Side-chain recognition between a minibinder and an ArsD family protein

The surface that the binder covers is built mainly from helices, with neighbouring loops at its edges, and it mixes aromatic and aliphatic side chains with polar and charged ones. It belongs to an arsenic metallochaperone of the ArsD family from Finegoldia. The binder is a three-helix protein of 63 residues.

Target sequence: MKMMIFENKVDENNLFENEMDNRNSVMLSFFLQKLRTKKIVVDRFKLNKNPEMFEQHGITQRIDDGMKLPITIVDGKIVLSGRYPKSYEILDFLHIDRNIFNQAYVNDKRKF

Starting binder sequence: MTKNQRKQILILAVFPGSFGQTDFLVKQFKKVDPKTSAKTIRRVIKEVKQELERELLKELGLL

All structures here are predicted, and every binding outcome is computed from their interfaces rather than measured. At the start, the binder's first helix lies near target L15, F16 and V26, the following loop reaches target F30 and Q33, and the third helix runs from target F30 toward S87 and F101. Every mutation is in the binder, and each mutant is made from, and compared with, the best design so far.

1. With L10→N, the binder is predicted to grip the target far better. The leucine, in the first helix, only grazes target R23 and V26. The asparagine rests against target L15 and hydrogen bonds to its backbone and to target N22. The pose shifts: binder R6 forms a salt bridge with target E19 and binder I9 settles against target N22 and R23, while binder I11 and L60 give up some packing. A short amide that can both donate and accept hydrogen bonds probably anchors the helix in this new position. The mutation is carried forward.

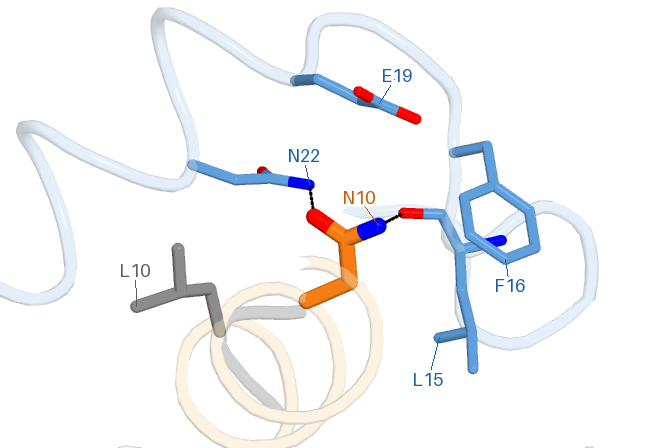
L10→N beside target L15, F16, E19 and N22, with the old binder laid onto the new pose, the old side chain gray, the new one orange and target residues blue. Throughout, dashed lines are the polar contacts of just the one model drawn; the text follows the consensus of the predictions, so the two can differ.

2. N10→R leaves a far weaker binder in the prediction. The hydrogen bonds to target L15 and N22 disappear, and the arginine merely brushes target V26. The pose shifts again, undoing the R6 salt bridge and the I9 packing on target N22 and R23. Polarity alone is evidently not enough, and arginine is probably too long to take the amide's place. N10 stays.

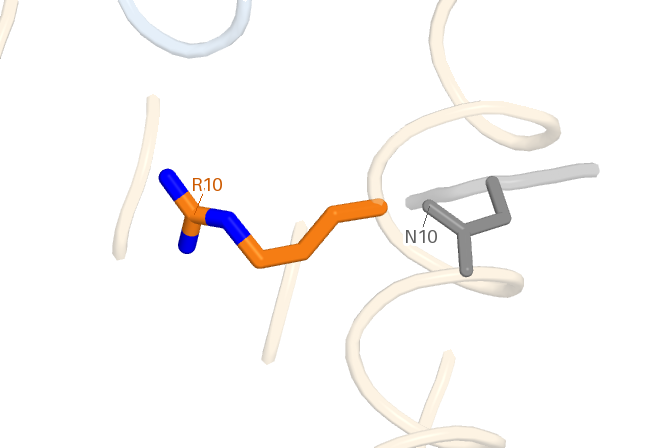
N10→R, with the old binder laid onto the new pose and no target residue near enough to be drawn.

3. Should E53→D be adopted, the target is expected to be held about equally tightly. Either acid, projecting from the third helix, lies against target F30 and forms a salt bridge with target K34. The shorter aspartate loses the packing and hydrogen bond to target Y105, which suggests that these add little here. E53 is retained.

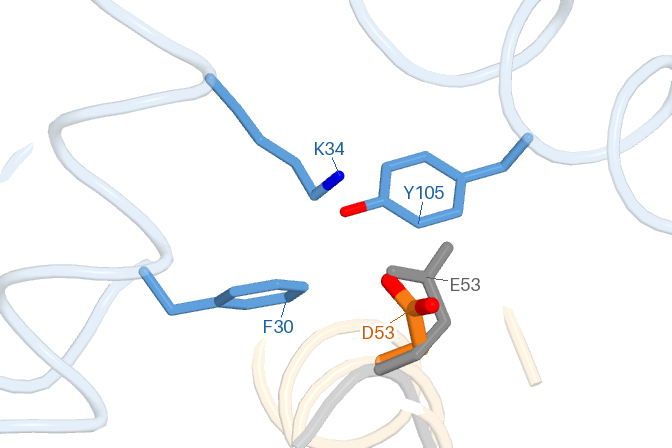
E53→D with target F30, K34 and Y105.

4. The mutant carrying A13→V, F19→E and F24→L shows far poorer predicted binding. The loop residue F19 spreads its ring over target V26, S29 and F30, whereas glutamate offers only a hydrogen bond to S29. Position 13 leaves target N22, and position 24 has no steady contact in either form. The pose shifts, costing the R6 salt bridge and I9 packing. Replacing a ring with a charge beside nonpolar residues is a plausible cause, though the mutations cannot be separated. None is kept.

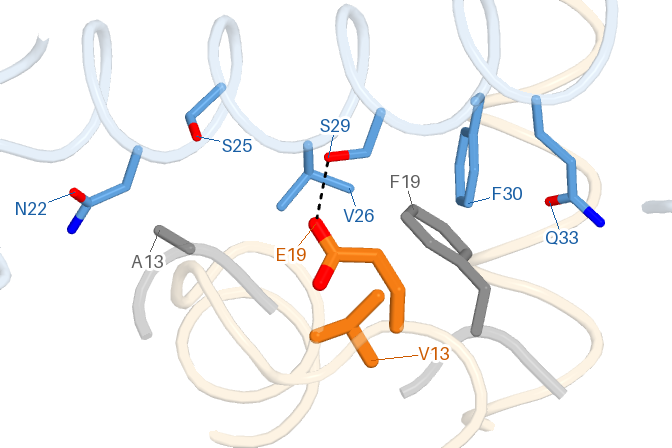
F19→E and A13→V near target N22, V26, S29 and F30.

5. If we introduce L12→I, E53→M and E59→R, the prediction is far looser binding. No reliable pose emerges, so only the old contacts can be described: binder L12 against target V26, E53 paired with target K34, and E59 hydrogen bonded to the side chain and backbone of target S87. Removing acids that sit near target K34 and K86 may contribute. The mutant is set aside.

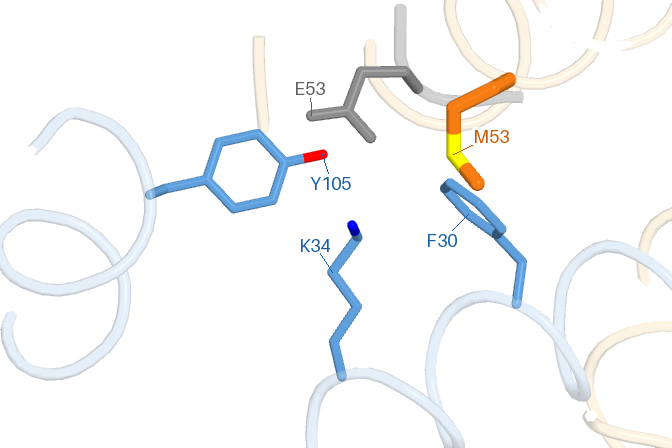
E53→M, laid onto the earlier design's pose, with target F30, K34 and Y105.

6. With G17→N, G20→D and P34→G, the modelled binder grips the target better. None of these loop positions previously makes steady contact. Now D20 hydrogen bonds to target Q33, N17 lightly touches target R36, and G34 still makes no lasting contact. The new hydrogen bond may explain the gain, but exchanging glycines and proline also alters loop flexibility, so no single mutation can take the credit. All three enter the best design so far, in which binder E53 lies against target F30, Y105 and K109.

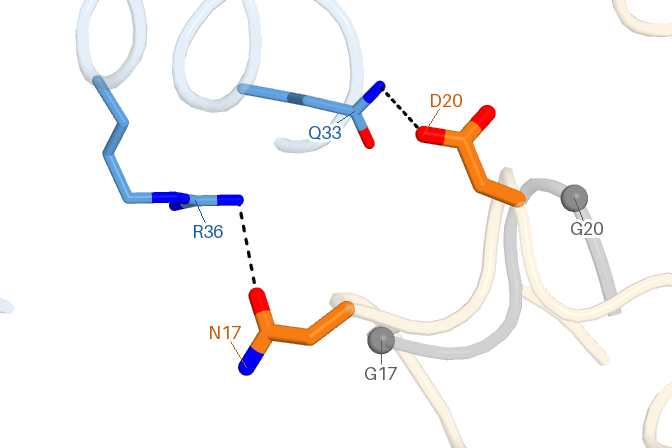
G20→D and G17→N with target Q33 and R36.

7. R6→H, F19→D and E53→Y together leave a binder predicted to be far weaker, and its pose cannot be assigned with confidence. The mutations remove the arginine that pairs with target E19 and the ring that covers target V26, S29, F30 and Q33, and they add bulk beside target F30. Loss of the ring is a reasonable suspect, although it is not tested alone. The mutations are dropped.

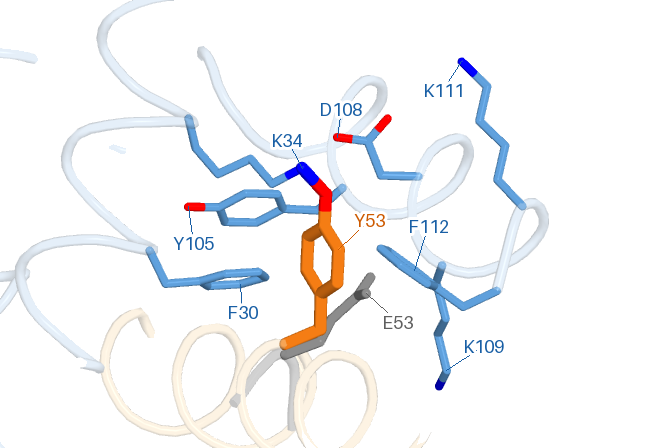
E53→Y among target F30, K34, Y105 and K109.

8. Should N4→K, R6→K and K7→I be adopted, the computed hold on the target stays about the same. In the first helix, position 4 makes no steady contact either way, and isoleucine at 7 rests on target F16 as lysine did. K6 does not keep the salt bridge to target E19, and binder L56 loses touch with target Y105. These contacts therefore seem dispensable, unless other changes offset them. The best design so far is unchanged.

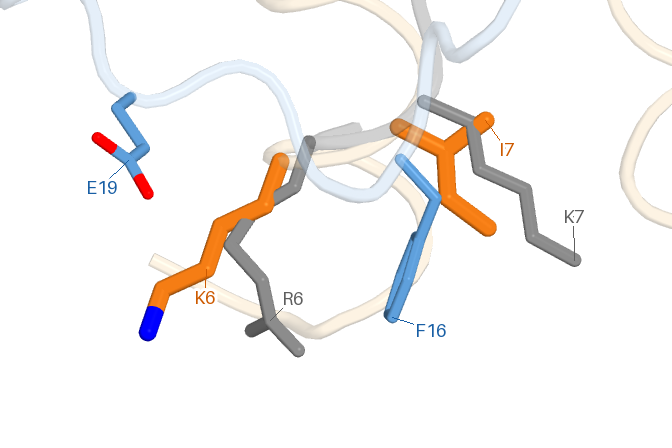
R6→K and K7→I with target F16 and E19.

9. The M1→R, E53→W and G61→D mutant shows poorer binding in the model. At the binder's N terminus, arginine keeps methionine's contact with target R23 but brings like charges together. W53 stays on target F30 and trades Y105 and K109 for K34, while D61 only skims target R98. Binder K49, L60 and L62 gain some packing. Charge repulsion may be part of what outweighs those gains, and the mutant is not kept.

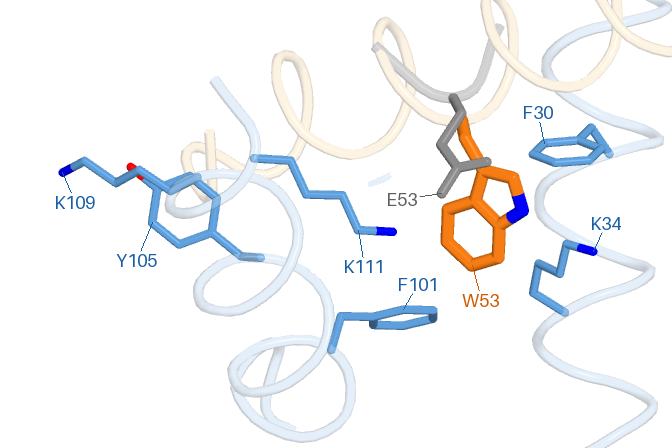
E53→W with target F30, K34, Y105 and K109.

10. If we introduce I9→V, D20→Q and E59→A, far looser binding is expected. The smaller valine keeps target R23 and V26 but no longer reaches N22. Q20 loses the hydrogen bond to target Q33. Alanine at 59, near the end of the third helix, can neither reach target K86 nor supply the hydrogen bonds to S87. Separate parts of the interface thin out at once, and their costs may add up. The earlier residues remain.

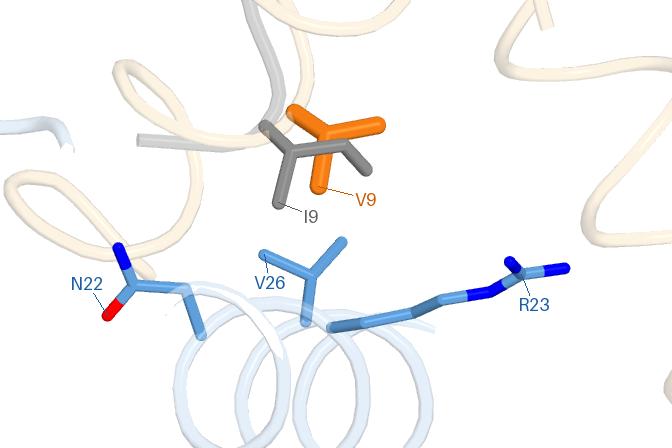
I9→V with target N22, R23 and V26.

11. With L56→D, the binder is computed to grip the target worse. From the third helix, leucine nestles among target M27, F30, F31 and Y105. Aspartate keeps only F30 from this group, while gaining a salt bridge with target K34 and a hydrogen bond to target S87. Because this mutation stands alone, the inference is fairly direct: the new polar bonds do not repay the loss of nonpolar packing and the likely cost of stripping water from a carboxylate. L56 stays.

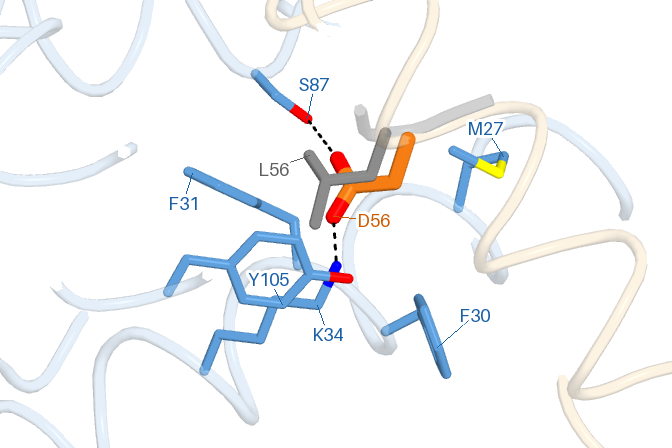
L56→D among target M27, F30, F31, K34, S87 and Y105.

12. F19→Q, K46→V and K49→L leave a far weaker binder by prediction, with no dependable pose. In the third helix, K46 has no steady target contact and K49 only grazes target F30, so F19 is the one substantial contact residue replaced. A neutral amide appears to be no substitute for its ring, although effects of the other mutations on the binder's fold cannot be excluded. The mutant is discarded.

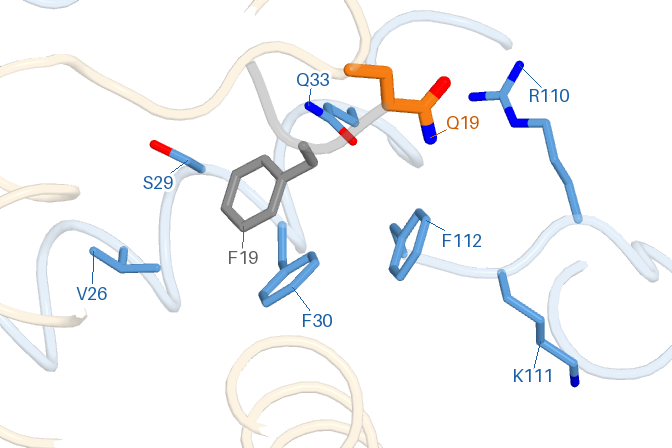
F19→Q with target V26, S29, F30 and Q33.

13. Should L12→Y, E53→Q and E59→Q be adopted, the target is predicted to be held far more weakly. Yet Y12 still lies on target V26, Q53 keeps target F30 while exchanging Y105 and K109 for F112, and Q59 preserves the hydrogen bonds to target S87. The contacts do not explain so large a loss. Neutralising acids near target lysines and crowding by the tyrosine are both possibilities. Nothing is carried forward.

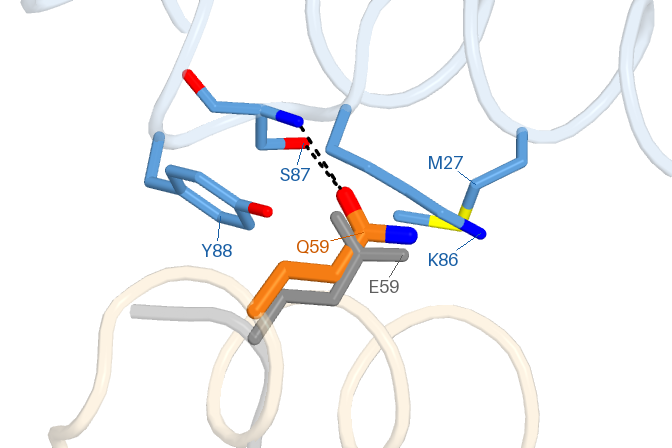
E59→Q with target M27, K86, S87 and Y88.

14. The mutant combining R6→Y, Q50→V and L56→H shows poorer modelled binding. Y6 touches target E19 but cannot form a salt bridge, and V50 loses the glutamine's contact with target F112. H56 keeps target F30 and F31, reaches K34 and hydrogen bonds to S87, but gives up M27 and Y105. This resembles the aspartate mutant's trade of nonpolar packing for polar contact, though here the other mutations may share the cost. It is not adopted.

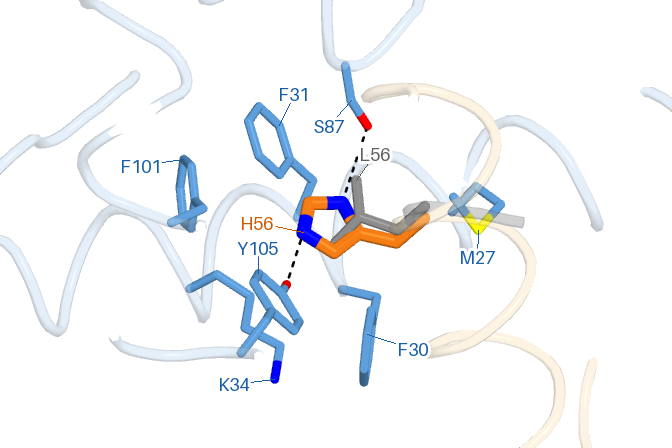
L56→H among target M27, F30, F31, K34, S87 and Y105.

15. If we introduce N4→K, V14→S and F19→E, the calculation gives far looser binding and no trustworthy pose. N4 makes no steady contact, and its lysine replacement has already appeared in a mutant with little predicted change. Suspicion therefore falls on V14, which rests against target E12, and especially on F19, whose ring again gives way to a polar group. The best design so far stands.

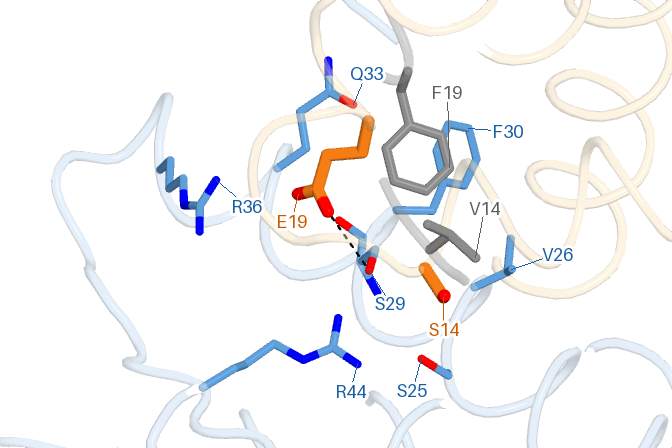
F19→E and V14→S near target V26, S29, F30 and Q33.

16. With E53→D, E59→R and L62→N, the predicted grip on the target is far worse. D53 keeps target F30 and hydrogen bonds to Y105. R59 abandons target K86 and S87 for M27, N62 loses the leucine's packing on target F101 and N102, and the binder's R6 salt bridge also breaks. Since E53→D alone made little difference in an earlier design, the changes at 59 and 62 are the likelier causes. The mutant is set aside.

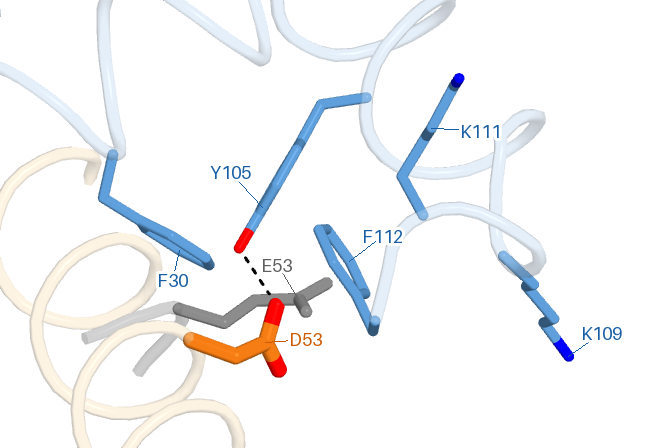
E53→D with target F30, Y105 and K109.

The best design overall is mutant 6, which carries L10→N, G17→N, G20→D and P34→G. Its modelled interface is confident, and it is predicted to bind far better than the starting design.

Final binder sequence: MTKNQRKQINILAVFPNSFDQTDFLVKQFKKVDGKTSAKTIRRVIKEVKQELERELLKELGLL

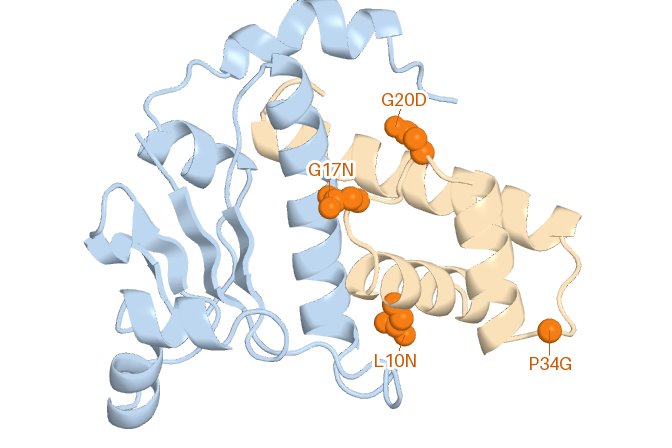
The final complex, with the target pale blue, the binder pale orange and the side chains that differ from the start shown as orange spheres.

On this target, the predictions favor a nonpolar centre bordered by well-placed polar groups. The clearest preferences come from single mutations: asparagine at binder position 10, able to hydrogen bond with target N22 and the L15 backbone, and leucine at 56, against target M27, F30 and F31. Evidence from combined mutations also favors phenylalanine at 19 over target V26 and F30, and glutamate at 59 beside target K86 and S87. More tentatively, it supports isoleucine at 9, aspartate at 20 facing target Q33, and leucine at 62 against target F101. Binder positions 4, 6 and 7 appear more tolerant, and 53 accepts either acid in the one direct comparison.

The predictions argue against leucine or arginine at binder position 10, polar replacements at 19 or 56, loss of the acid at 59, and possibly a positive charge next to target R23. A new hydrogen bond or salt bridge appears most useful where it leaves the nonpolar packing around target F30 intact.